# Nanobody mutations at the interface with an Azospirillum DUF4089 protein

The target was a DUF4089 domain-containing protein from Azospirillum.

Target sequence: MPIRYDADLARFEAACTVEDALPLAEWLEATAVPRVDLSACTELHTALLQLLMAARPVVAAGPEDAFLGRVIPLPPTGP

Starting nanobody, numbered sequentially along the chain: QVQLVETGGGLVQAGGSLRLSCAASGRTSIIFAMAWFRQAPGTEREFVALITLFGSTDYADSVKGRFVISRDNDKNMAYLQMNSLKSEDTAIYYCGAVVLDGGFLRLYGGGFHYWGQGTQVTVSS

A model of the two together, with the target as the first chain:
Amino acid sequence: MPIRYDADLARFEAACTVEDALPLAEWLEATAVPRVDLSACTELHTALLQLLMAARPVVAAGPEDAFLGRVIPLPPTGP
Amino acid sequence: QVQLVETGGGLVQAGGSLRLSCAASGRTSIIFAMAWFRQAPGTEREFVALITLFGSTDYADSVKGRFVISRDNDKNMAYLQMNSLKSEDTAIYYCGAVVLDGGFLRLYGGGFHYWGQGTQVTVSS
């Protein structure tokens, strides 16, 4: 599975697809202070990104990818 | 393939305003995000602002309250309204884009795989 869950941390590995969306949504809802590790993620389906932007988990580790680290903390739409 | 072209750069006095435009063209790519970066001589390129397809925005601390990013999704345009310009804002401004491929973001190169040639902004005191 490209997303591995370990208590309050989800590790995204390689290509994360739309098939990962339901388990991710369920884990995000069940986890009080979710944390994500994006350092090994190479491809991310936009459905998963939208879940991350809605839940705004702590980005515990990221690649040098400035884009994901900037957008995940943002509110879903402007003001 | 996405091609980005910046316009609107120029010379302006401190305290003045400029509006930069970035036109995106190309086949079949959905542009998830457009952003502005800038680079002054002898420095690394730095982030200025971004806007997503859904209207979420982020700004570098140094420009918050002075710069406003916007986009027109129908025209594939992004705009950077720069107000209260300072000499420290002098730089080449680059437009970058994050595109979707088959619904996916490709994360190599920081996600921004397409860049314009840049437009010079010079703020005189």
């Amino acid at each position: 599975m490209p997303i591995r869950y370990d208590a309050d941390l989800a590790r995204f590995e390689a290509a994360c697809t739309v098939e990962d969306a339901l388990p991710l949504a369920e884990w995000l809802e069940a986890t009080a202070v979710p944390r994500v590790d994006l350092s090994a993620c190479t491809e991310l389906h936009t459905a998963l990104l939208q879940l991350l932007m809605a839940a705004r988990p702590v980005v515990a580790a990221g690649p040098e990818d400035a884009f994901l680290g900037r957008v995940i903390p943002l509110p879903p739409t402007g003001p | 393939q996405v091609q980005l072209v910046e316009t609107g750069g120029g010379l302006v006095q401190a305290g003045g305003s400029l509006r930069l435009s970035c036109a995106a063209s190309g086949r079949t790519s959905i542009i998830f995000a457009m952003a502005w970066f800038r680079q002054a001589p002898g420095t690394e390129r730095e982030f200025v602002a971004l806007i997503t397809l859904f209207g979420s925005t982020d700004y570098a601390d140094s420009v918050k309250g002075r710069f406003v990013i916007s986009r027109d999704n129908d025209k594939n345009m992004a705009y950077l309204q720069m107000n209260s310009l300072k000499s420290e804002d002098t730089a080449i401004y680059y437009c970058g884009a994050v595109v979707l491929d088959g619904g996916f973001l490709r994360l190599y190169g920081g996600g921004f795989h397409y860049w314009g040639q840049g437009t010079q902004v010079t703020v005189s005191s």

All structures and outcomes reported here are computed predictions, plausible but untested by experiment.

## CDR2 and the glycines of CDR3

The starting nanobody served as the reference for the first mutant, which combined L50V and D58V in CDR2. Leu50 had rested against the target's Arg70 and Val71, while Asp58 formed a salt bridge with Arg70 and touched Leu74. Computed binding went down. Val50 met the target's Phe67 instead, Val58 lay against Arg70 and Val71, and the binder's Ser56 lost its hold on Leu74 and Pro75. The shorter side chain at 50 may have filled its site poorly, although the mutations were not separated.

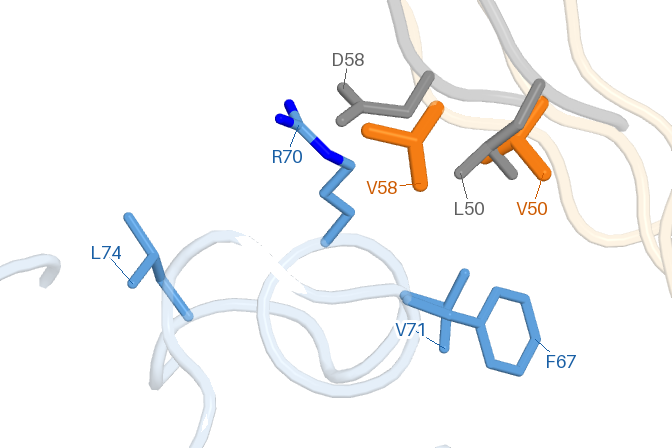
L50V and D58V beside target Phe67, Arg70, Val71 and Leu74, with old side chains in gray, new ones in orange and target residues in blue. Each close-up shows one of several predicted models, with close polar atoms joined by dashes; some don't hold up in repeat predictions, and the text doesn't count them.

G103D added a side chain in CDR3, where the glycine shared a backbone hydrogen bond with the target's Thr46. The score was essentially unchanged. Asp103 kept that bond, bonded further to Thr46 and touched the target's His45, while the binder's Phe104 lost contact with Glu43.

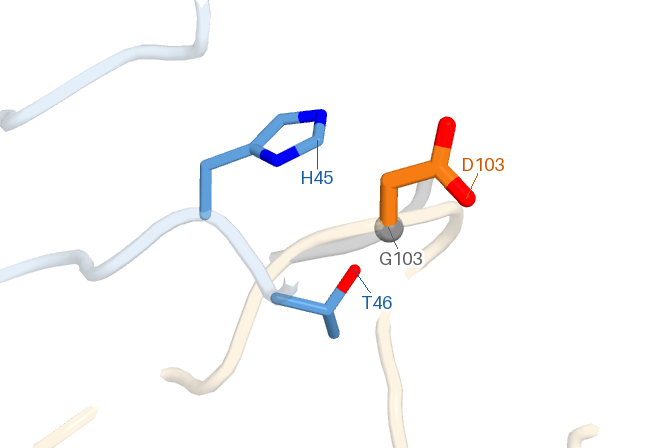
G103D with target His45 and Thr46.

G110D replaced a CDR3 glycine that only grazed the target's Asp65, Ala66 and Phe67. The calculation was indifferent to it. Asp110 merely brushed Asp65, probably too loosely for the like charges to matter.

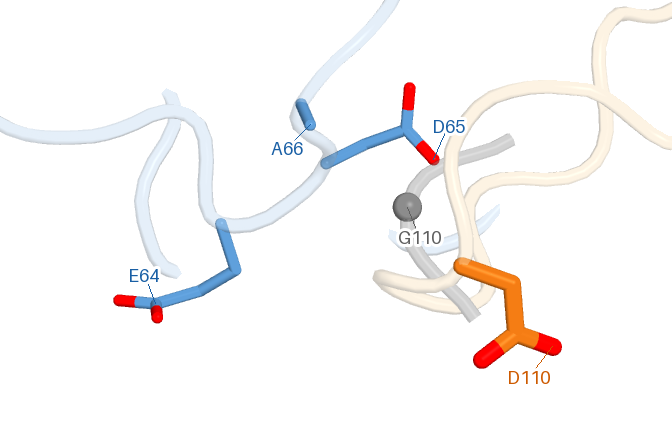
G110D near target Glu64, Asp65 and Ala66.

G103N returned to the glycine bonded to the target's Thr46, this time with a neutral amide. Predicted binding again held level. Asn103 made the same contacts as aspartate had, suggesting that the shared backbone bond mattered more than side-chain charge.

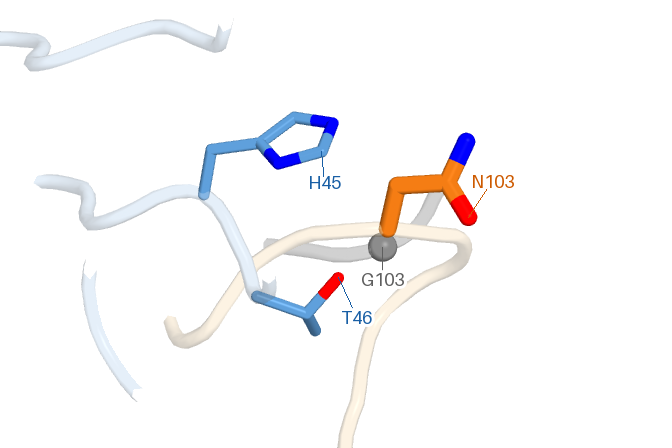
G103N with target His45 and Thr46.

## CDR3 along the target's strand

The next mutant paired S56N in CDR2 with F104M in CDR3. Ser56 had touched the target's Leu74 and bonded to the backbone of Pro75 and Pro76; Phe104 had covered Thr17 and the strand from Glu43 to His45. This mutant was superior by the score and became the reference. Asn56 reached the target's Met53 and Thr77, while Met104 stayed on the strand but left Thr17. Flexible methionine may have followed the strand better than a rigid ring, though either mutation could have supplied the gain.

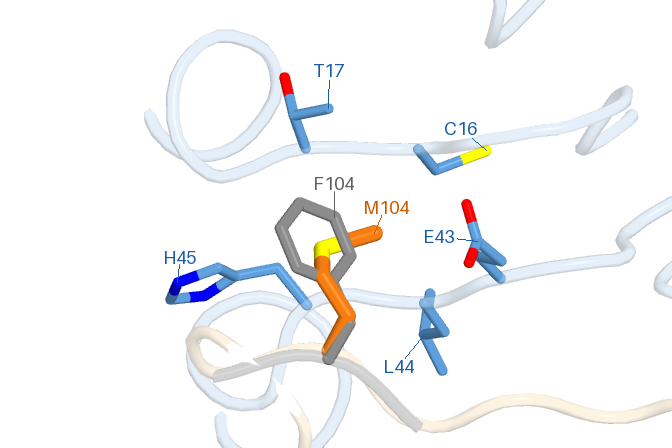
F104M with target Cys16, Thr17, Glu43, Leu44 and His45.

R106K and L107P altered adjacent CDR3 residues. Arg106 now only skimmed the target's Thr42, whereas Leu107 nestled against Cys41, Thr42 and Leu68 and shared a backbone hydrogen bond with Thr42. A large predicted loss followed. Lys106 touched Glu43, Pro107 lay against Asp65, and the nanobody settled differently, with its CDR1 residues Phe32 and Ala33 leaving the target's Phe67. Proline lacks both an amide hydrogen and leucine's reach, making it the likelier cause.

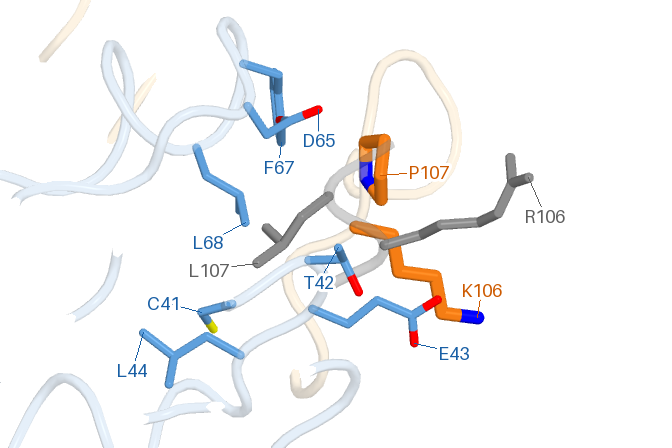
R106K and L107P with target Cys41 to Leu44, Asp65, Phe67 and Leu68.

L100I rearranged the branching of a CDR3 side chain that leaned on the target's Thr46. It scored about level with the reference. Ile100 kept the contact, so either aliphatic shape apparently served.

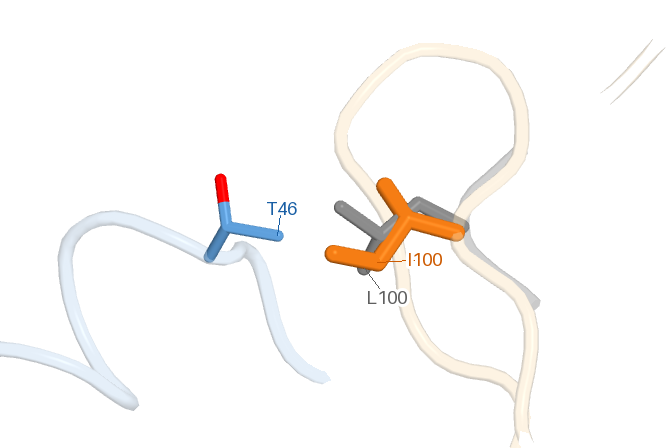
L100I beside target Thr46.

L50K and L105M were introduced together. Leu50 had contacted the target's Arg70 and Val71, and Leu105 had touched Leu49 while pairing its backbone with Leu44. The mutant was strongly disfavored by the calculation. Lys50 bonded to the backbone of Val71, and Met105 kept the strand pairing but exchanged Leu49 for Ile72. The binder moved, and CDR1 again left the target's Phe67. A positive charge near Arg70 or a poorer fit at 105 could each have been responsible.

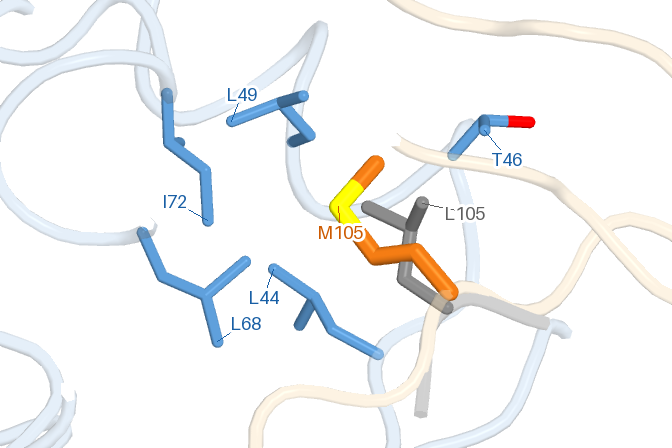
L105M with target Leu44, Thr46, Leu49, Leu68 and Ile72.

V98M and L107Y enlarged two CDR3 side chains: Val98, which touched the target's Phe67, and Leu107, which sat among Cys41, Thr42 and Leu68. Computed binding went down sharply. Met98 met Val71, Tyr107 lay against Asp65 without the backbone bond to Thr42, and the binder's Phe32 and Ala33 lost Phe67. The combined bulk was probably more than these sites could hold.

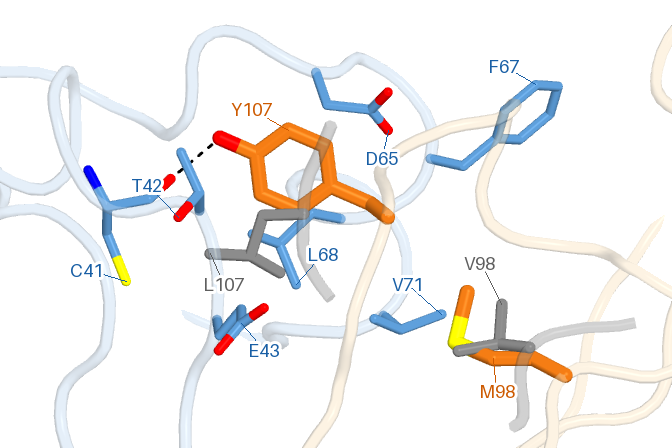
V98M and L107Y with target Cys41 to Glu43, Asp65, Phe67, Leu68 and Val71.

## CDR2 and the flank of CDR3

T52W placed a large ring in CDR2, where threonine had only marginal contact with the target's Val71. There was no clear predicted change. Trp52 bonded to the backbone of Val71 and touched Val71 and Pro73, but the nanobody repositioned, and its Leu50, Phe54 and Asn56 each gave up contact. The new interactions seemingly just offset the old.

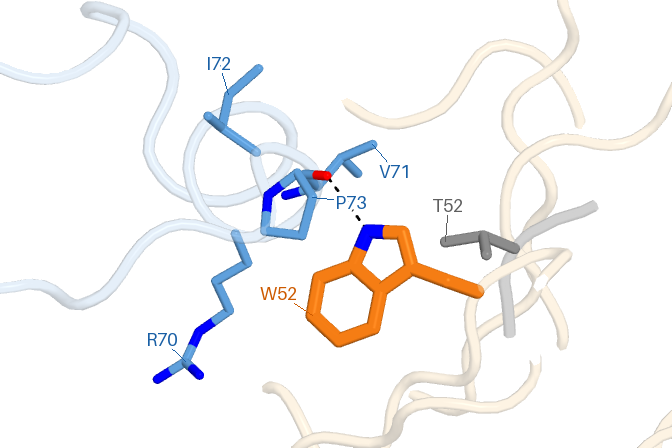
T52W with target Arg70, Val71, Ile72 and Pro73.

L107Y was then tested alone, replacing the leucine held by the target's Cys41, Thr42 and Leu68. It was inferior by the score. Tyr107 retained these partners and the backbone bond and also reached Pro63, so lost contacts did not explain the result; the large, polar-tipped ring may simply have fitted less well. The steeper loss in the earlier double mutant suggested that V98M had added harm.

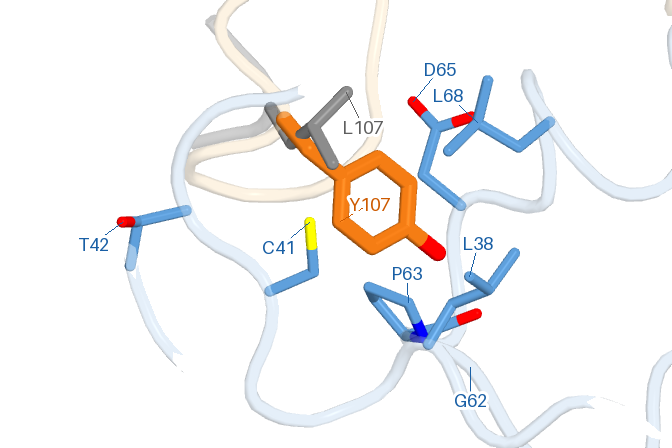
L107Y with target Leu38, Cys41, Thr42, Gly62, Pro63, Asp65 and Leu68.

Y108L and G110R changed peripheral CDR3 residues, with Tyr108 grazing the target's Thr42 and Gly110 skirting Asp65 to Phe67. Computed binding stayed about the same. Leu108 found no lasting partner and Arg110 only brushed Glu64. With both charges tolerated at 110, that side chain probably contributed little.

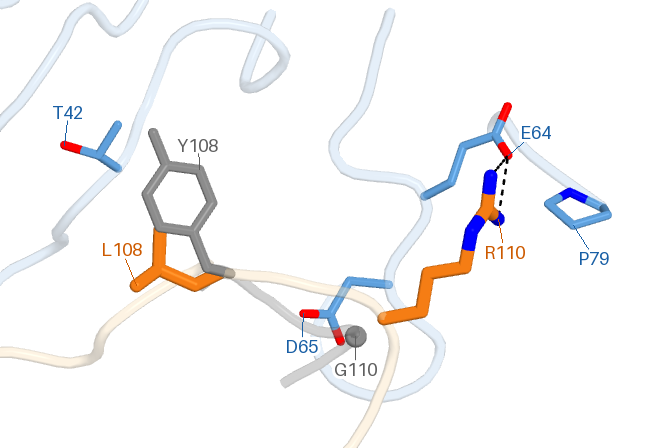
Y108L and G110R near target Thr42, Glu64, Asp65 and Pro79.

Y108L was next combined with L50F. Tyr108 had scarcely met the target's Thr42, while Leu50 lay against Arg70 and Val71. The result was a predicted loss. Phe50 kept both partners and added Leu74, and Leu108 remained marginal. Because Y108L had just appeared in a neutral mutant, suspicion fell on the ring at 50, perhaps too bulky despite its wider contact.

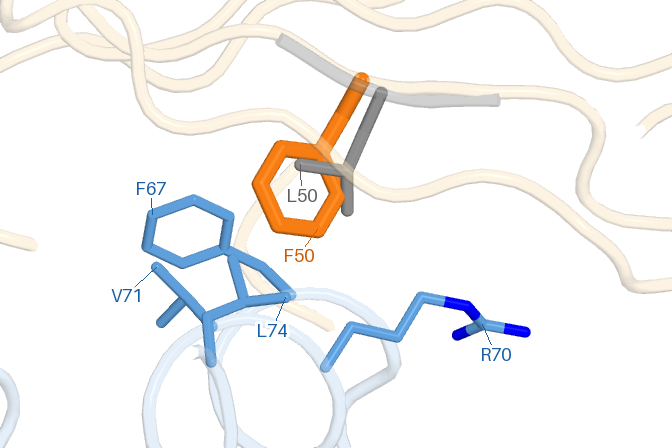
L50F with target Phe67, Arg70, Val71 and Leu74.

D58S removed the CDR2 carboxylate that formed a salt bridge with the target's Arg70 and touched Leu74. The calculation showed no preference. Ser58 hardly reached Arg70, implying that the salt bridge was dispensable, as ion pairs exposed to water often are.

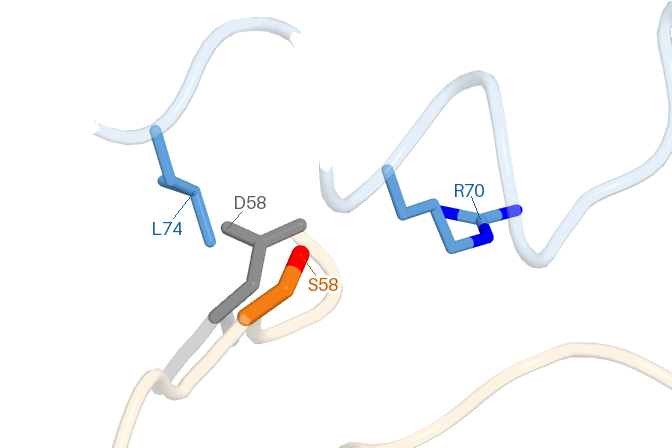
D58S with target Arg70 and Leu74.

D58T replaced the same salt-bridging aspartate with a branched alcohol. The score was again comparable. Thr58 bonded to the backbone of the target's Arg70, and the binder's Leu50 traded Arg70 for Phe67. This tolerance pointed toward L50V as the source of the first mutant's loss, although nonpolar Val58 could not be excluded.

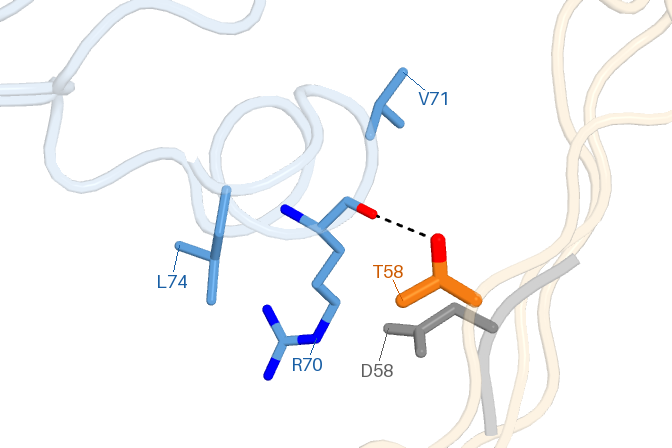
D58T with target Arg70, Val71 and Leu74.

## The far end of CDR3 and the interface rim

L100K and F112S made two hydrophobic CDR3 positions polar. Leu100 had touched the target's Thr46, and Phe112 had lain against Phe67. The pair was disfavored by the calculation. Lys100 still reached Thr46, but Ser112 only skimmed Leu68, and the binder shifted so that Phe32 and Ala33 left Phe67. Removing an aromatic partner of Phe67 was a plausible cause, though the lysine may have contributed.

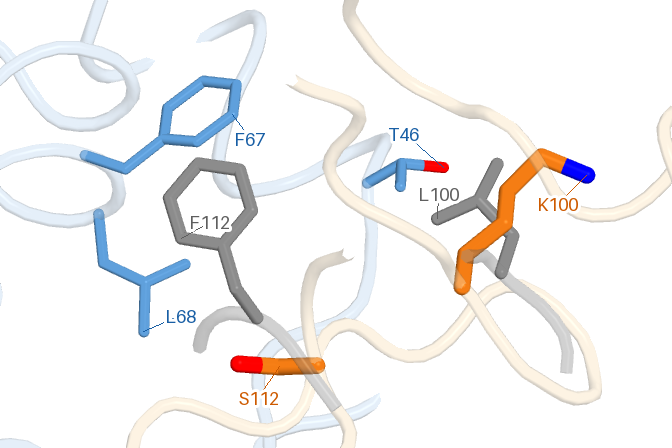
L100K and F112S with target Thr46, Phe67 and Leu68.

G111P replaced a CDR3 glycine whose backbone was hydrogen-bonded to the target's Asp65. Computed binding went up, and this mutant became the reference. Pro111 gave up the bond and instead lay against Asp65 and Phe67. Elsewhere, the binder's Leu50 gained contact with Phe67, Asn56 with Leu74 and Leu105 with Thr46. The proline ring probably added nonpolar cover to Phe67 while stiffening the loop in a suitable shape.

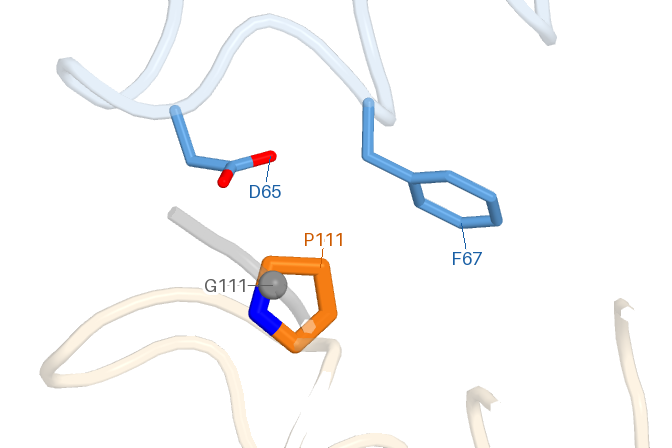
G111P with target Asp65 and Phe67.

F54W in CDR2 was paired with Y108S. Phe54 had touched the target's Gln50, and in the new reference Tyr108 shared a backbone hydrogen bond with Thr42. Neither a predicted gain nor a loss emerged. Trp54 spread across Thr46, Leu49, Gln50 and Met53 and bonded to Thr77, but Ser108 no longer held Thr42 and the binder's Leu105 left Thr46 and Leu49. These effects may have cancelled.

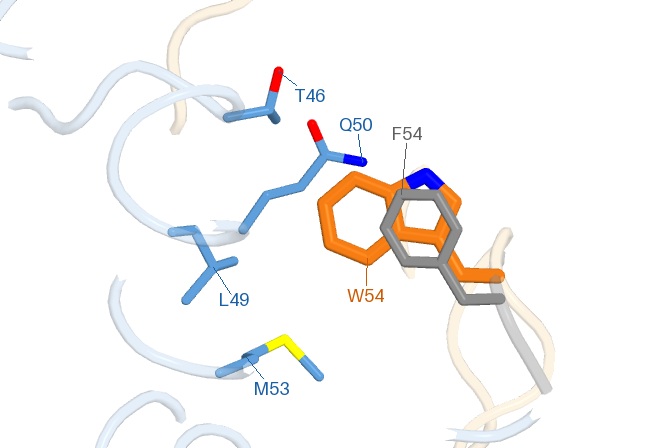
F54W with target Thr46, Leu49, Gln50 and Met53.

G103D was also combined with Y108S, at positions that made backbone bonds to the target's Thr46 and Thr42, respectively. This mutant was inferior by the score. Asp103 repeated its earlier contacts, while Ser108 again lost the Thr42 bond and the binder's Leu105 lost Thr46. Since G103D alone had been neutral, Y108S was the likelier cause, perhaps masked previously by Trp54. The reference had changed since that neutral result, however, so the attribution remained uncertain.

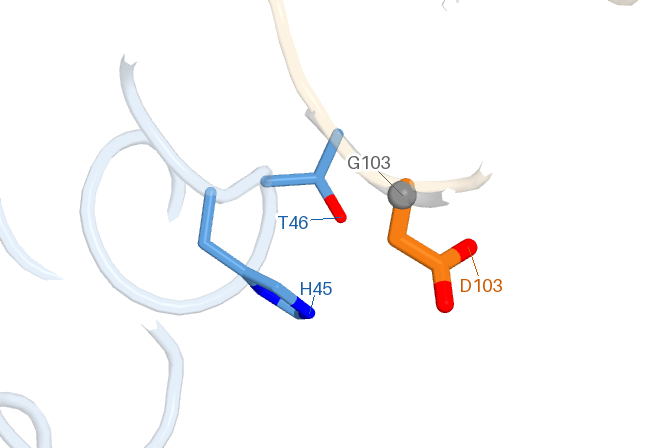
G103D with target His45 and Thr46.

## The complete interface

The best design carried S56N, F104M and G111P. It was far superior to the starting nanobody by the score, and its interface was predicted with confidence.

Final sequence: QVQLVETGGGLVQAGGSLRLSCAASGRTSIIFAMAWFRQAPGTEREFVALITLFGNTDYADSVKGRFVISRDNDKNMAYLQMNSLKSEDTAIYYCGAVVLDGGMLRLYGGPFHYWGQGTQVTVSS

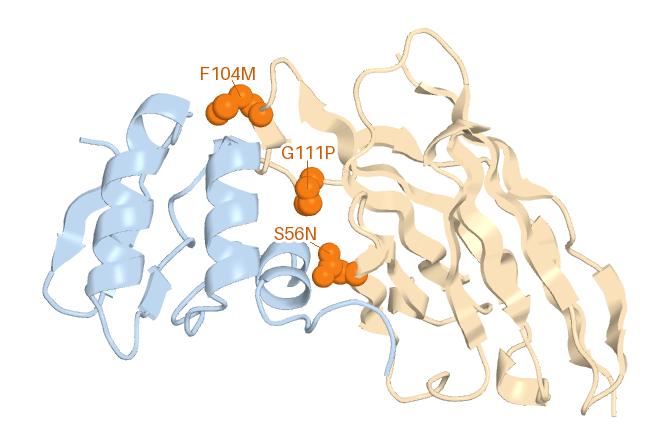
The final complex, with the target in pale blue, the binder in pale orange and side chains that differ from the start as orange spheres.

The predictions favored a binder that gripped two regions of the target. One was the strand and adjoining residues from Cys41 to Thr46, which made backbone hydrogen bonds with the binder's Gly103, Leu105, Leu107 and Tyr108. Leucine was preferred at 107 and retained at 105, with methionine at 104. The other was the helix bearing Phe67, whose ring was surrounded by the binder's Phe32, Ala33, Leu50, Val98, Pro111 and Phe112. This region appeared to need closely fitting nonpolar side chains, and every large predicted loss involved CDR1 leaving it. Proline at 111 was the only mutation shown to be favorable on its own, while Asn56, retained together with Met104, provided a polar contact to the target's Pro75 backbone.

The calculations tolerated small polar residues at binder positions 58 and 103, isoleucine at 100 and either charge at 110, without rewarding them. They disfavored tyrosine at 107 and, in paired mutants, proline at 107, every tested replacement of Leu50, methionine at 98 or 105, and serine at 112. Overall, they favored preserving the backbone pairing and a snug nonpolar enclosure of Phe67 over adding bulk or charge to reach more of the target.